# Fitting a nanobody to a barstar family protein

Our starting design is a nanobody that sits against a largely helical face of its target, a barstar family protein from a Chloroflexaceae bacterium. Every structure and outcome here is a computed prediction, untested in the laboratory.

The target: MEVAQSLHMHLAILEGQHIRNKNELLHAIAQEYAFPEIPYPNWDGTQDWLSDISWLDYSGFLLLYTDIYYLFDEAPVDFAVLLDVLSDSTAYRAQRNIPFHVLLGPVVPEMARFIRTLRAAEHVQW

The starting nanobody: QVQLVESGGGLVQAGGSLRLSCAASGLTFSRYVVGWFRQAPGKEREFVAAITRGGFTFYADSVKGRFTISRDNSKNTQYLQMNSLKPEDTAVYYCAAYDPNSSPYDSSSWYWGQGTQVTVSS

Here is the predicted structure of the unmutated complex.
Amino acid sequence: MEVAQSLHMHLAILEGQHIRNKNELLHAIAQEYAFPEIPYPNWDGTQDWLSDISWLDYSGFLLLYTDIYYLFDEAPVDFAVLLDVLSDSTAYRAQRNIPFHVLLGPVVPEMARFIRTLRAAEHVQW
Amino acid sequence: QVQLVESGGGLVQAGGSLRLSCAASGLTFSRYVVGWFRQAPGKEREFVAAITRGGFTFYADSVKGRFTISRDNSKNTQYLQMNSLKPEDTAVYYCAAYDPNSSPYDSSSWYWGQGTQVTVSS
């Protein structure tokens, strides 16, 4: 039996101008990925949910994080932890043939529109 | 009973070097983001350097190229190599470990050492 697979990408957008601390970041991630439970998010819980992600039935995942320096300036350590978590998610998904791509950008105005038209962004770019 | 103990501080001439060490007990550094902060008299505590669980290193602009953070997980110890020291580097330096399980609602996400004084004379 051969199942026809439609190309179906999940797009998550983190608007960096609204993310200045760990609390705002973790809630935004939970919201964009529709985490089943988000009462007290932390990094290990967020990483576990991103590794599971089974409630989202997509052929791949694309994360756009615009204007990252709002977080970087206020919470540089949490930004560094985010890089760890996203790197692990990308590597984990690559092994399962369900791509997880991340784009990090300082340029905001047209970036969200630009990403909504992309189908094949491959790797985290800075 | 988490304890972070800094050592290696002291008085050094401008242009000199120091290596700070921080040994941990009650937690395993390999499970944490670990780093260094500093506080000069009359100023707020500021970020200096960090190294993540995955090995990503991160530095304040004021110390890039002069300071190097590293970690030896087998000894549960982290280090800050400080080269080309300047009088503006004079501060109390704090070892820090960031708990990835802390809630964003926690008022404290960090474990702190007691600090070690670094004084750079001109």
């Amino acid at each position: 039996m051969e199942v026809a697979q439609s190309l179906h990408m999940h797009l998550a957008i983190l608007e960096g101008q609204h993310i200045r601390n760990k609390n705002e970041l973790l809630h935004a991630i939970a919201q964009e990925y529709a985490f089943p439970e988000i009462p007290y998010p932390n990094w290990d819980g967020t990483q576990d949910w991103l590794s599971d992600i089974s409630w989202l039935d997509y052929s791949g995942f694309l994360l756009l994080y615009t204007d990252i320096y709002y977080l970087f300036d206020e919470a540089p350590v949490d930004f560094a932890v985010l890089l760890d978590v996203l790197s692990d998610s990308t590597a984990y998904r690559a092994q399962r043939n369900i791509p997880f791509h991340v784009l990090l950008g300082p340029v905001v105005p047209e970036m969200a529109r630009f990403i909504r038209t992309l189908r094949a962004a491959e790797h985290v770019q800075w | 009973q988490v304890q972070l103990v800094e050592s290696g501080g002291g008085l050094v001439q401008a242009g000199g070097s120091l290596r700070l060490s921080c040994a941990a007990s009650g937690l395993t550094f390999s499970r944490y983001v670990v780093g260094w902060f500093r506080q000069a008299p009359g100023k707020e505590r500021e970020f200096v350097a960090a190294i993540t669980r995955g090995g990503f290193t991160f530095y304040a602009d004021s110390v890039k190229g002069r300071f190097t953070i590293s970690r030896d997980n087998s000894k549960n110890t982290q280090y800050l190599q400080m080269n080309s020291l300047k009088p503006e580097d004079t501060a109390v330096y704090y070892c820090a470990a960031y708990d990835p399980n802390s809630s964003p609602y926690d008022s404290s996400s960090w474990y702190w050492g007691q600090g070690t004084q670094v004084t750079v004379s001109s």

Numbering runs sequentially along each chain, with no antibody scheme, and residues are the nanobody's unless marked as the target's. Val33, Phe47, Tyr98 and Trp110 gather around target Val77. CDR2 hydrogen-bonds to target Asp84, while CDR3 reaches across to target Lys22 and Asp44. Each round mutates the best design so far, which we call the template.

## Round 1: Trp110Tyr

Trp110, in CDR3, rests against target Val77. What happens with tyrosine's smaller ring?

Predicted binding is about the same, so the template stays. Tyr110 keeps the contact, and a shift in pose brings Phe37 onto target Val77 while costing contacts with target Lys22 and Pro41. These changes may cancel out.

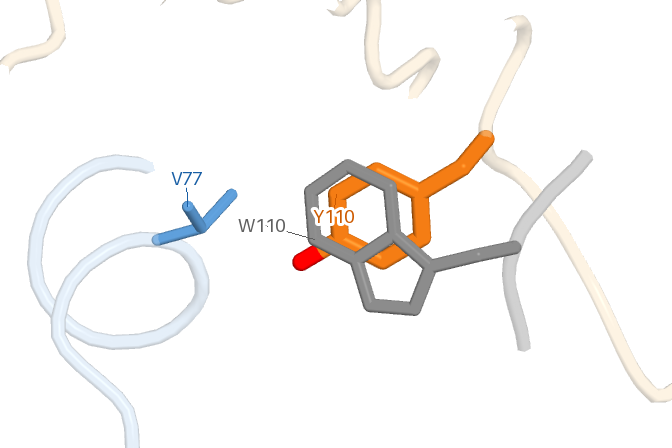
Trp110Tyr beside target Val77, with the old side chain in gray, the new one in orange and the target in blue. In every panel, a dashed line is a polar contact in that particular model; the text goes by what most predictions agree on, which may be fewer bonds.

## Round 2: Tyr98Asp

Tyr98, in CDR3, hydrogen-bonds to target Lys22 and Asp78 and lies against target Trp43, Val77 and Val81. Can aspartate do this job?

The variant is expected to be a weaker binder, and its placement is uncertain. Aspartate probably gives up the ring's packing while bringing negative charge near target Asp78.

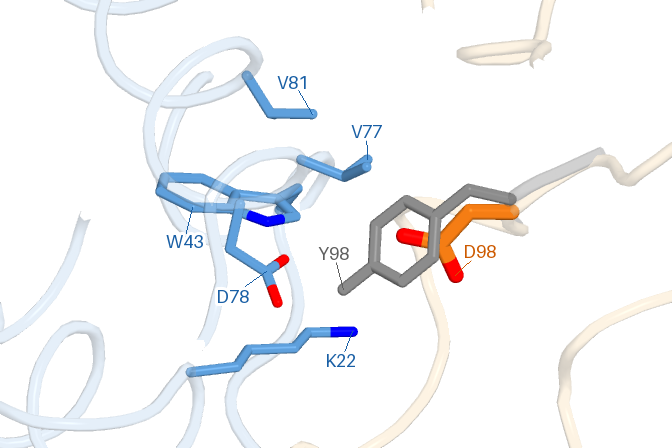
Tyr98Asp laid onto the template's pose, among target Lys22, Trp43, Val77, Asp78 and Val81.

## Round 3: Thr52Arg

Thr52, in CDR2, touches target Ala80 and hydrogen-bonds to target Asp84. What does a positive arginine do beside that acid?

It is expected to make a much weaker binder. No reliable pose emerges, but a plausible reading is that so long a side chain lacks room here, whatever its charge.

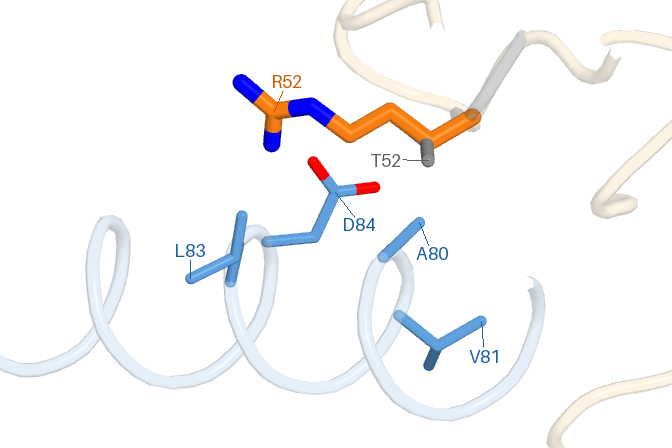
Thr52Arg overlaid on the template's pose, with target Ala80, Val81, Leu83 and Asp84.

## Round 4: Thr52Ser

Serine keeps the hydroxyl that Thr52 offers target Asp84 but drops the methyl group. Does so small a difference matter?

It does: this design is expected to be a stronger binder and becomes the template. Ser52 still touches target Ala80 and bonds to target Asp84, without pressing against the latter. The pose shifts, and CDR3 loses Ser102's bond to target Lys22 and Pro104's contact with target Pro41. Less bulk may let CDR2 settle more comfortably on the helix.

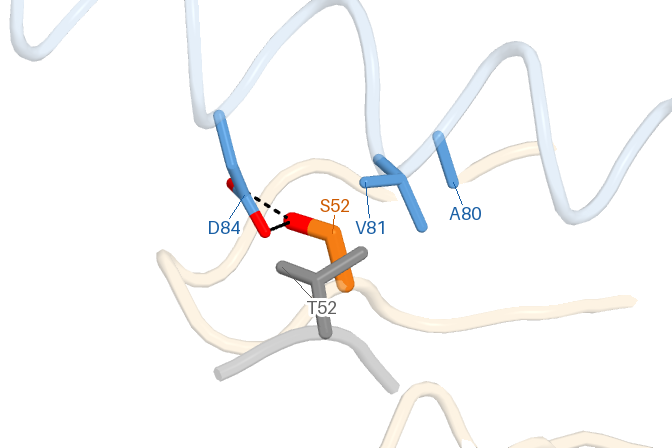
Thr52Ser next to target Ala80, Val81 and Asp84.

## Round 5: Ser52Thr, Phe56Arg and Pro100Lys

Ser52 bonds to target Asp84, its CDR2 neighbor Phe56 covers target Leu83 and Ser87, and Pro100 in CDR3 meets target Trp43 and Val81. What if threonine returns and the other two become arginine and lysine?

We expect a far weaker binder, with no dependable pose. Undoing the serine and putting a charge against target Leu83 could both contribute, but the mutations cannot be judged separately.

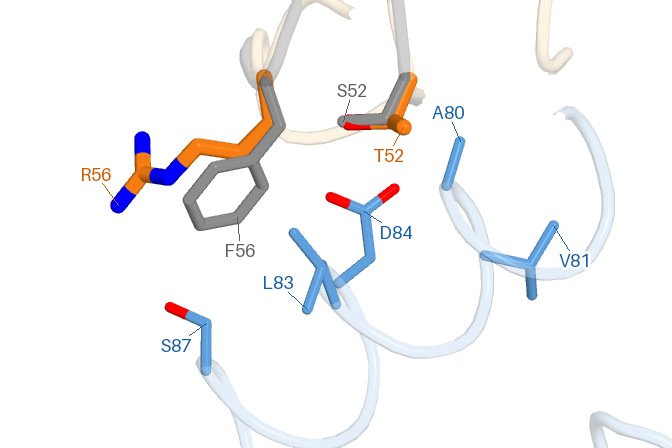
Phe56Arg and Ser52Thr laid onto the template's pose, near target Ala80, Leu83, Asp84 and Ser87.

## Round 6: Asn101Pro

Asn101, in CDR3, hydrogen-bonds to the side chain and backbone of target Asp44. How does proline fare in its place?

A much weaker binder is expected, and the arrangement of the complex is unclear. Proline has neither a polar side chain nor a backbone NH, and its ring may force the loop out of shape.

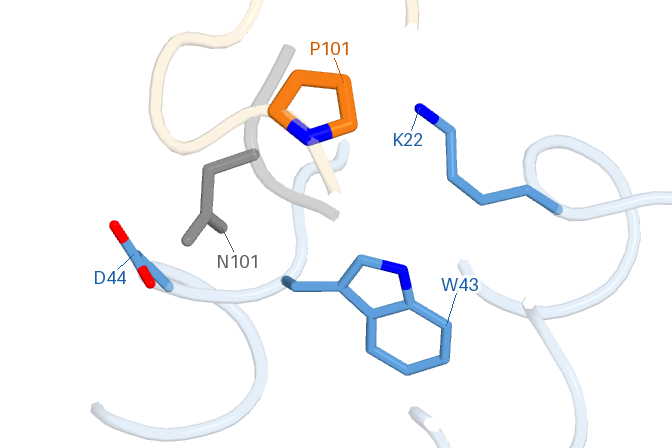
Asn101Pro with target Lys22, Trp43 and Asp44.

## Round 7: Tyr98Lys

In this template, Tyr98 lies over target Val77 and Val81 and bonds to target Asp78. Can lysine pair with that acid instead?

The mutant is expected to be a far weaker binder and cannot be placed reliably. With either charge now disfavored, the likely common cause is the loss of tyrosine itself.

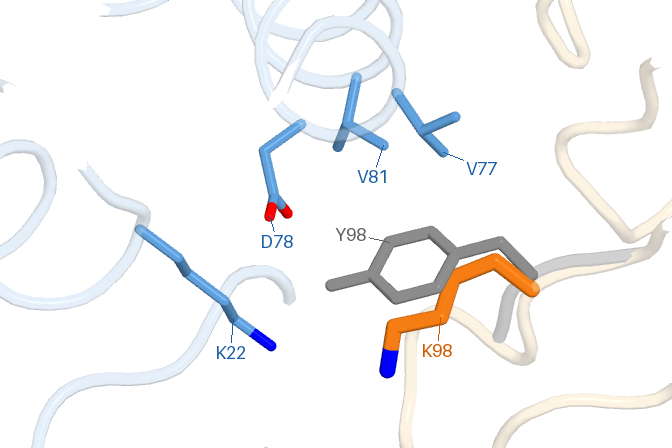
Tyr98Lys superimposed on the template's pose, with target Lys22, Val77, Asp78 and Val81.

## Round 8: Tyr98Arg, Pro104Gly and Tyr105Arg

Arginine replaces Tyr98 beside target Asp78. Further along CDR3, Pro104 and Tyr105, which only graze target Tyr40, become glycine and arginine. What does this combination do?

The prediction is a much weaker binder without a settled pose. Losing Tyr98 may be enough to explain it, although glycine could also loosen the loop.

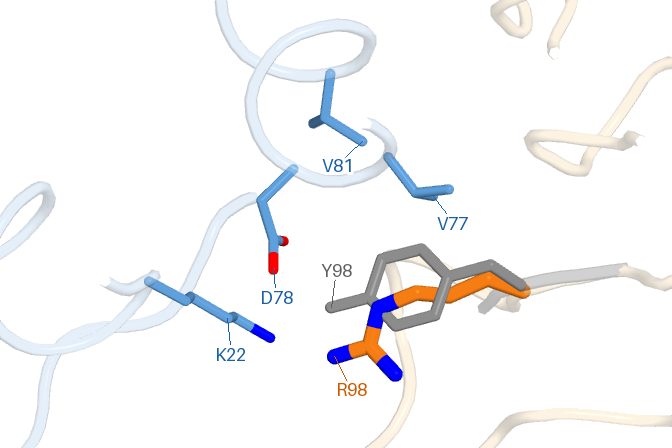
Tyr98Arg laid onto the template's pose, facing target Lys22, Val77, Asp78 and Val81.

## Round 9: Gly54Thr, Phe56Leu and Trp110Glu

The backbone of Gly54, in CDR2, bonds to target Asp84. Phe56 leans on target Leu83 and Ser87, and Trp110 on target Val77. How do threonine, leucine and glutamate compare?

Together they are expected to give a far weaker binder. Glutamate beside nonpolar target Val77 is a reasonable suspect, but there is no trustworthy pose and no way to assign the blame.

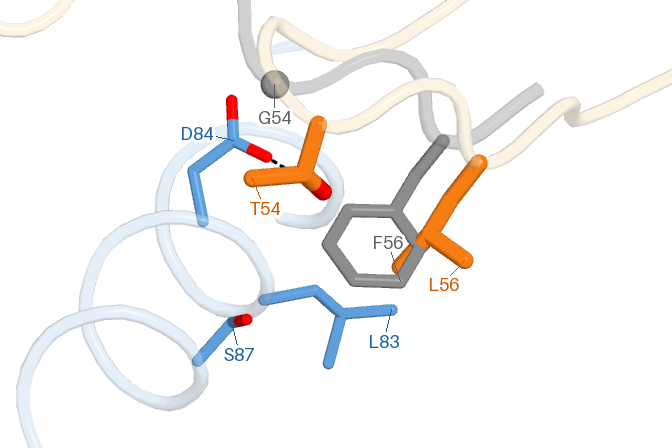
Phe56Leu and Gly54Thr near target Leu83, Asp84 and Ser87.

## Round 10: Ser52Thr, Pro104Val and Trp110Tyr

Ser52 sits by target Ala80 and Asp84, Pro104 brushes target Tyr40, and Trp110 meets target Val77. What comes of three fairly conservative swaps?

Expected binding is essentially unchanged, and we keep the template from round 4. In a shifted pose, Val104 touches target Lys22, Asn23 and Pro41, forming a backbone hydrogen bond with the last. Thr52 and Tyr110 keep the old partners, while Pro100 and Asn101 trade some contacts for others. Gains may be offsetting the cost of threonine.

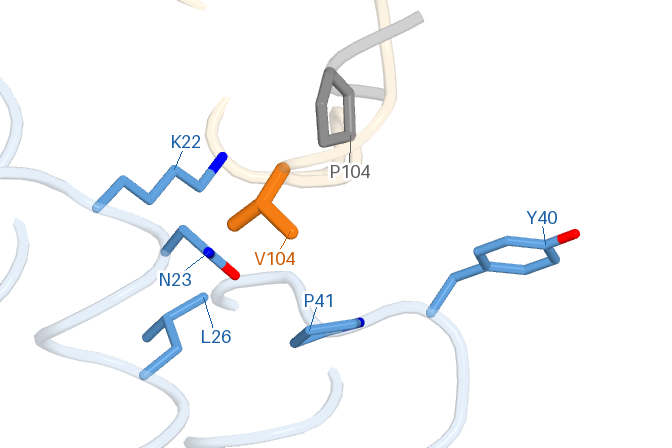
Pro104Val among target Lys22, Asn23, Leu26, Tyr40 and Pro41.

## Round 11: Arg53His, Gly54Ala and Phe58Asn

In CDR2, Arg53 and Gly54 hold target Asp84 through their backbone, and Phe58 nestles among target Phe72, Phe79, Ala80 and Leu83. What follows when they become histidine, alanine and asparagine?

This is expected to be a much weaker binder, with no clear docking position. A small polar asparagine seems ill suited to that hydrophobic patch, though the other mutations may share responsibility.

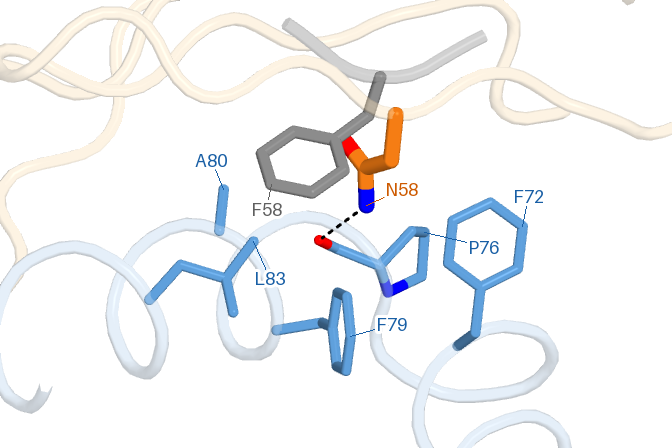
Phe58Asn with target Phe72, Pro76, Phe79, Ala80 and Leu83.

## Round 12: Asn101Ser

Return to Asn101 and its hydrogen bonds with target Asp44. What does a shorter polar side chain change?

Serine is expected to bind about as well, and the template stands. Ser101 makes only glancing contact with target Asp44, which suggests that asparagine's bonds are dispensable and that proline's problem lies in the backbone.

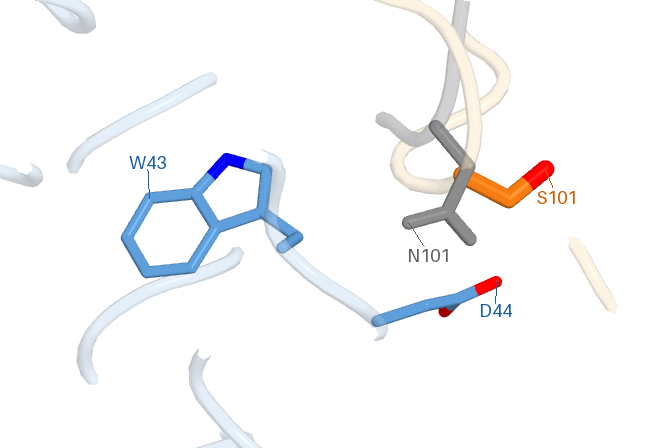
Asn101Ser beside target Trp43 and Asp44.

## Round 13: Phe56Pro

Phe56 spreads over target Leu83 and Ser87. Can proline, also nonpolar, stand in?

A far weaker binder is expected, and no pose is convincing. Proline probably covers less of the helix and may also distort CDR2.

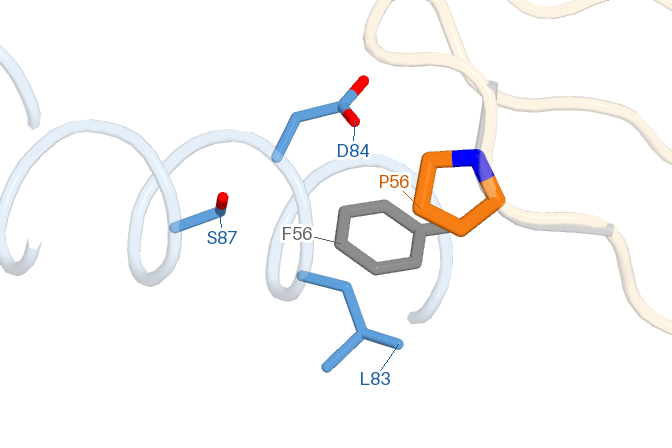
Phe56Pro overlaid on the template's pose, by target Leu83, Asp84 and Ser87.

## Round 14: Gly54Asn, Pro100Arg and Asn101Asp

Gly54 offers target Asp84 only its backbone, Pro100 rests on target Trp43 and Val81, and Asn101 bonds to target Asp44. What do an amide, a base and an acid bring to these places?

The result is expected to be a much stronger binder, and it becomes the template. Asn54 keeps the backbone bond and adds hydrogen bonds to target Ser87, Asp88 and the backbone of Asp84. Arg100 preserves proline's packing while forming a salt bridge with target Asp44 and a hydrogen bond with target Gln47.

Asp101 pairs with target Lys22 and bonds to the backbone of target Trp43 and Asp44, despite the latter's like charge. Val33 also gains contact with target Ala80 and Val81. Matching polar partners while retaining packing probably explains the gain, but the credit belongs to the set.

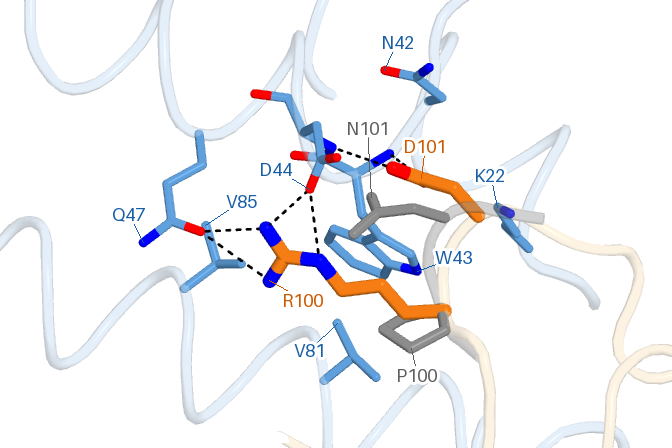
Pro100Arg and Asn101Asp among target Lys22, Trp43, Asp44, Gln47 and Val81.

## Round 15: Ser52Glu

Ser52 still touches target Ala80 and bonds to target Asp84. What does glutamate's longer reach do?

It is expected to yield a far weaker binder. Glu52 presses on target Ala80, Val81 and Asp84, putting acid beside acid. Val33 loses its new contacts, and Arg53 its backbone bond to target Asp84. Crowding would fit every variant at this position, with repulsion likely adding to it here.

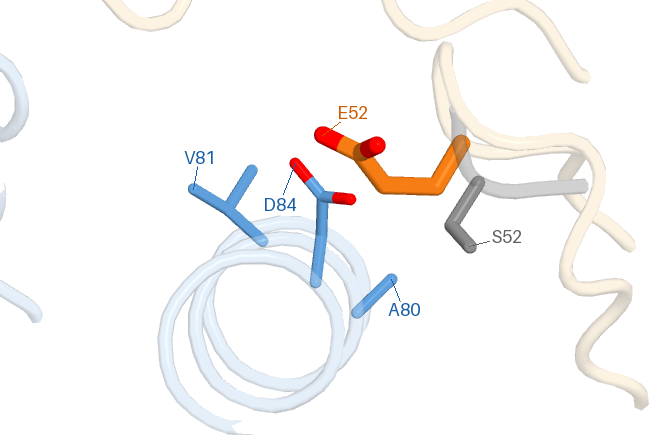
Ser52Glu against target Ala80, Val81 and Asp84.

## Round 16: Arg53Asp, Arg100Lys and Tyr105Trp

Arg53 bonds through its backbone to target Asp84, Arg100 engages target Lys22, Trp43, Asp44, Gln47 and Val81, and Tyr105 has no consistent partner. How do aspartate, lysine and tryptophan serve?

We expect a much weaker binder, so the template holds. Asp53 keeps the backbone bond but puts a like charge near target Asp84. Lys100 retains only target Val81, Asp101 loses its salt bridge, and Asn54 lets go of target Ser87. Together these changes seem to outweigh Trp105's new contact with target Tyr40 and Tyr98's bond to target Lys22.

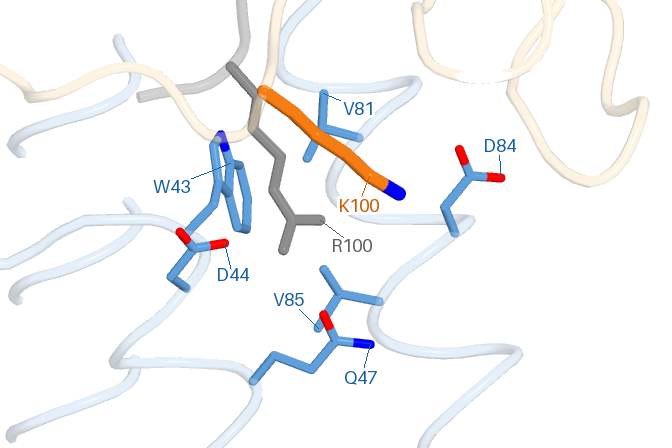
Arg100Lys with target Trp43, Asp44, Gln47 and Val81.

## Round 17: Trp110Tyr

Trp110 still rests on target Val77, but the template has changed since round 1. What does tyrosine do now?

This time it is expected to make a stronger binder, and the mutation is kept. Tyr110 touches the same valine, so the contacts do not explain the gain. A mutation that is neutral in one background can matter in another.

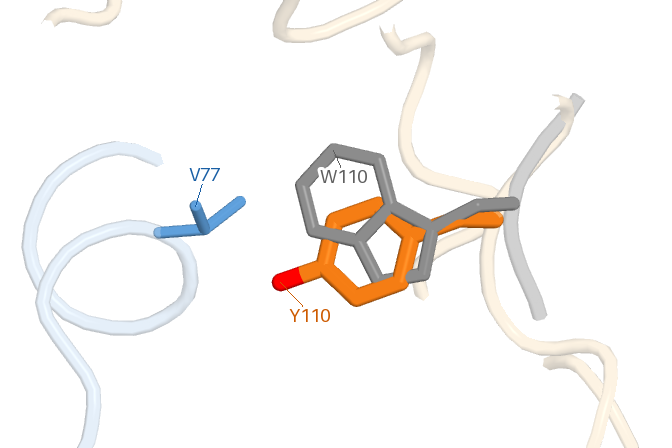
Trp110Tyr next to target Val77.

## What this target wants from a binder

The best design comes from round 17 and carries Thr52Ser, Gly54Asn, Pro100Arg, Asn101Asp and Trp110Tyr. It is expected to be a much stronger binder than the start, and its interface is predicted with confidence.

Its sequence: QVQLVESGGGLVQAGGSLRLSCAASGLTFSRYVVGWFRQAPGKEREFVAAISRNGFTFYADSVKGRFTISRDNSKNTQYLQMNSLKPEDTAVYYCAAYDRDSSPYDSSSYYWGQGTQVTVSS

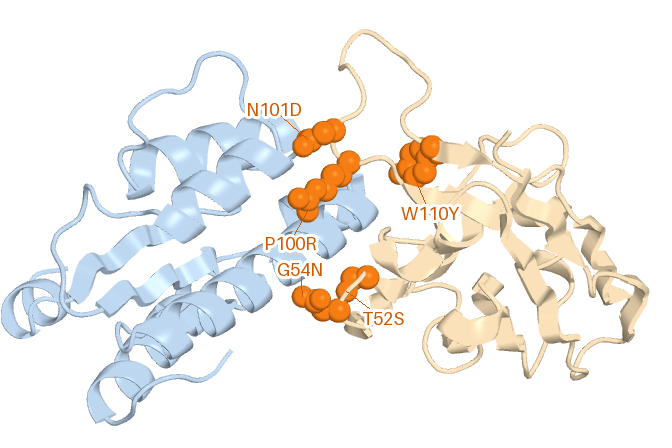
The final complex, with the target in pale blue, the nanobody in pale orange and the side chains that differ from the start as orange spheres.

The predictions favor a nonpolar, largely aromatic core. Val33, Phe37, Phe47, Tyr98 and Tyr110 surround target Val77, with Tyr98 also bonding to target Asp78. Phe56 and Phe58 cover the patch around target Leu83.

Around that core, they favor closely matched polar groups: a small serine at 52 for target Asp84, asparagine at 54 for target Ser87 and Asp88, and arginine at 53 for a salt bridge with target Asp88. In CDR3, Arg100 and Asp101 complement target Asp44 and Lys22, although their benefit is seen only together with Asn54.

They disfavor long charged side chains at 52, charges in place of Tyr98, and proline at 56 or 101. Less directly, the combined mutations argue against polar replacements at 56, 58 and 110, an acid at 53 and lysine at 100. On this acid-rich face, added charge appears to help only where it has room, reaches a partner and leaves the packing intact.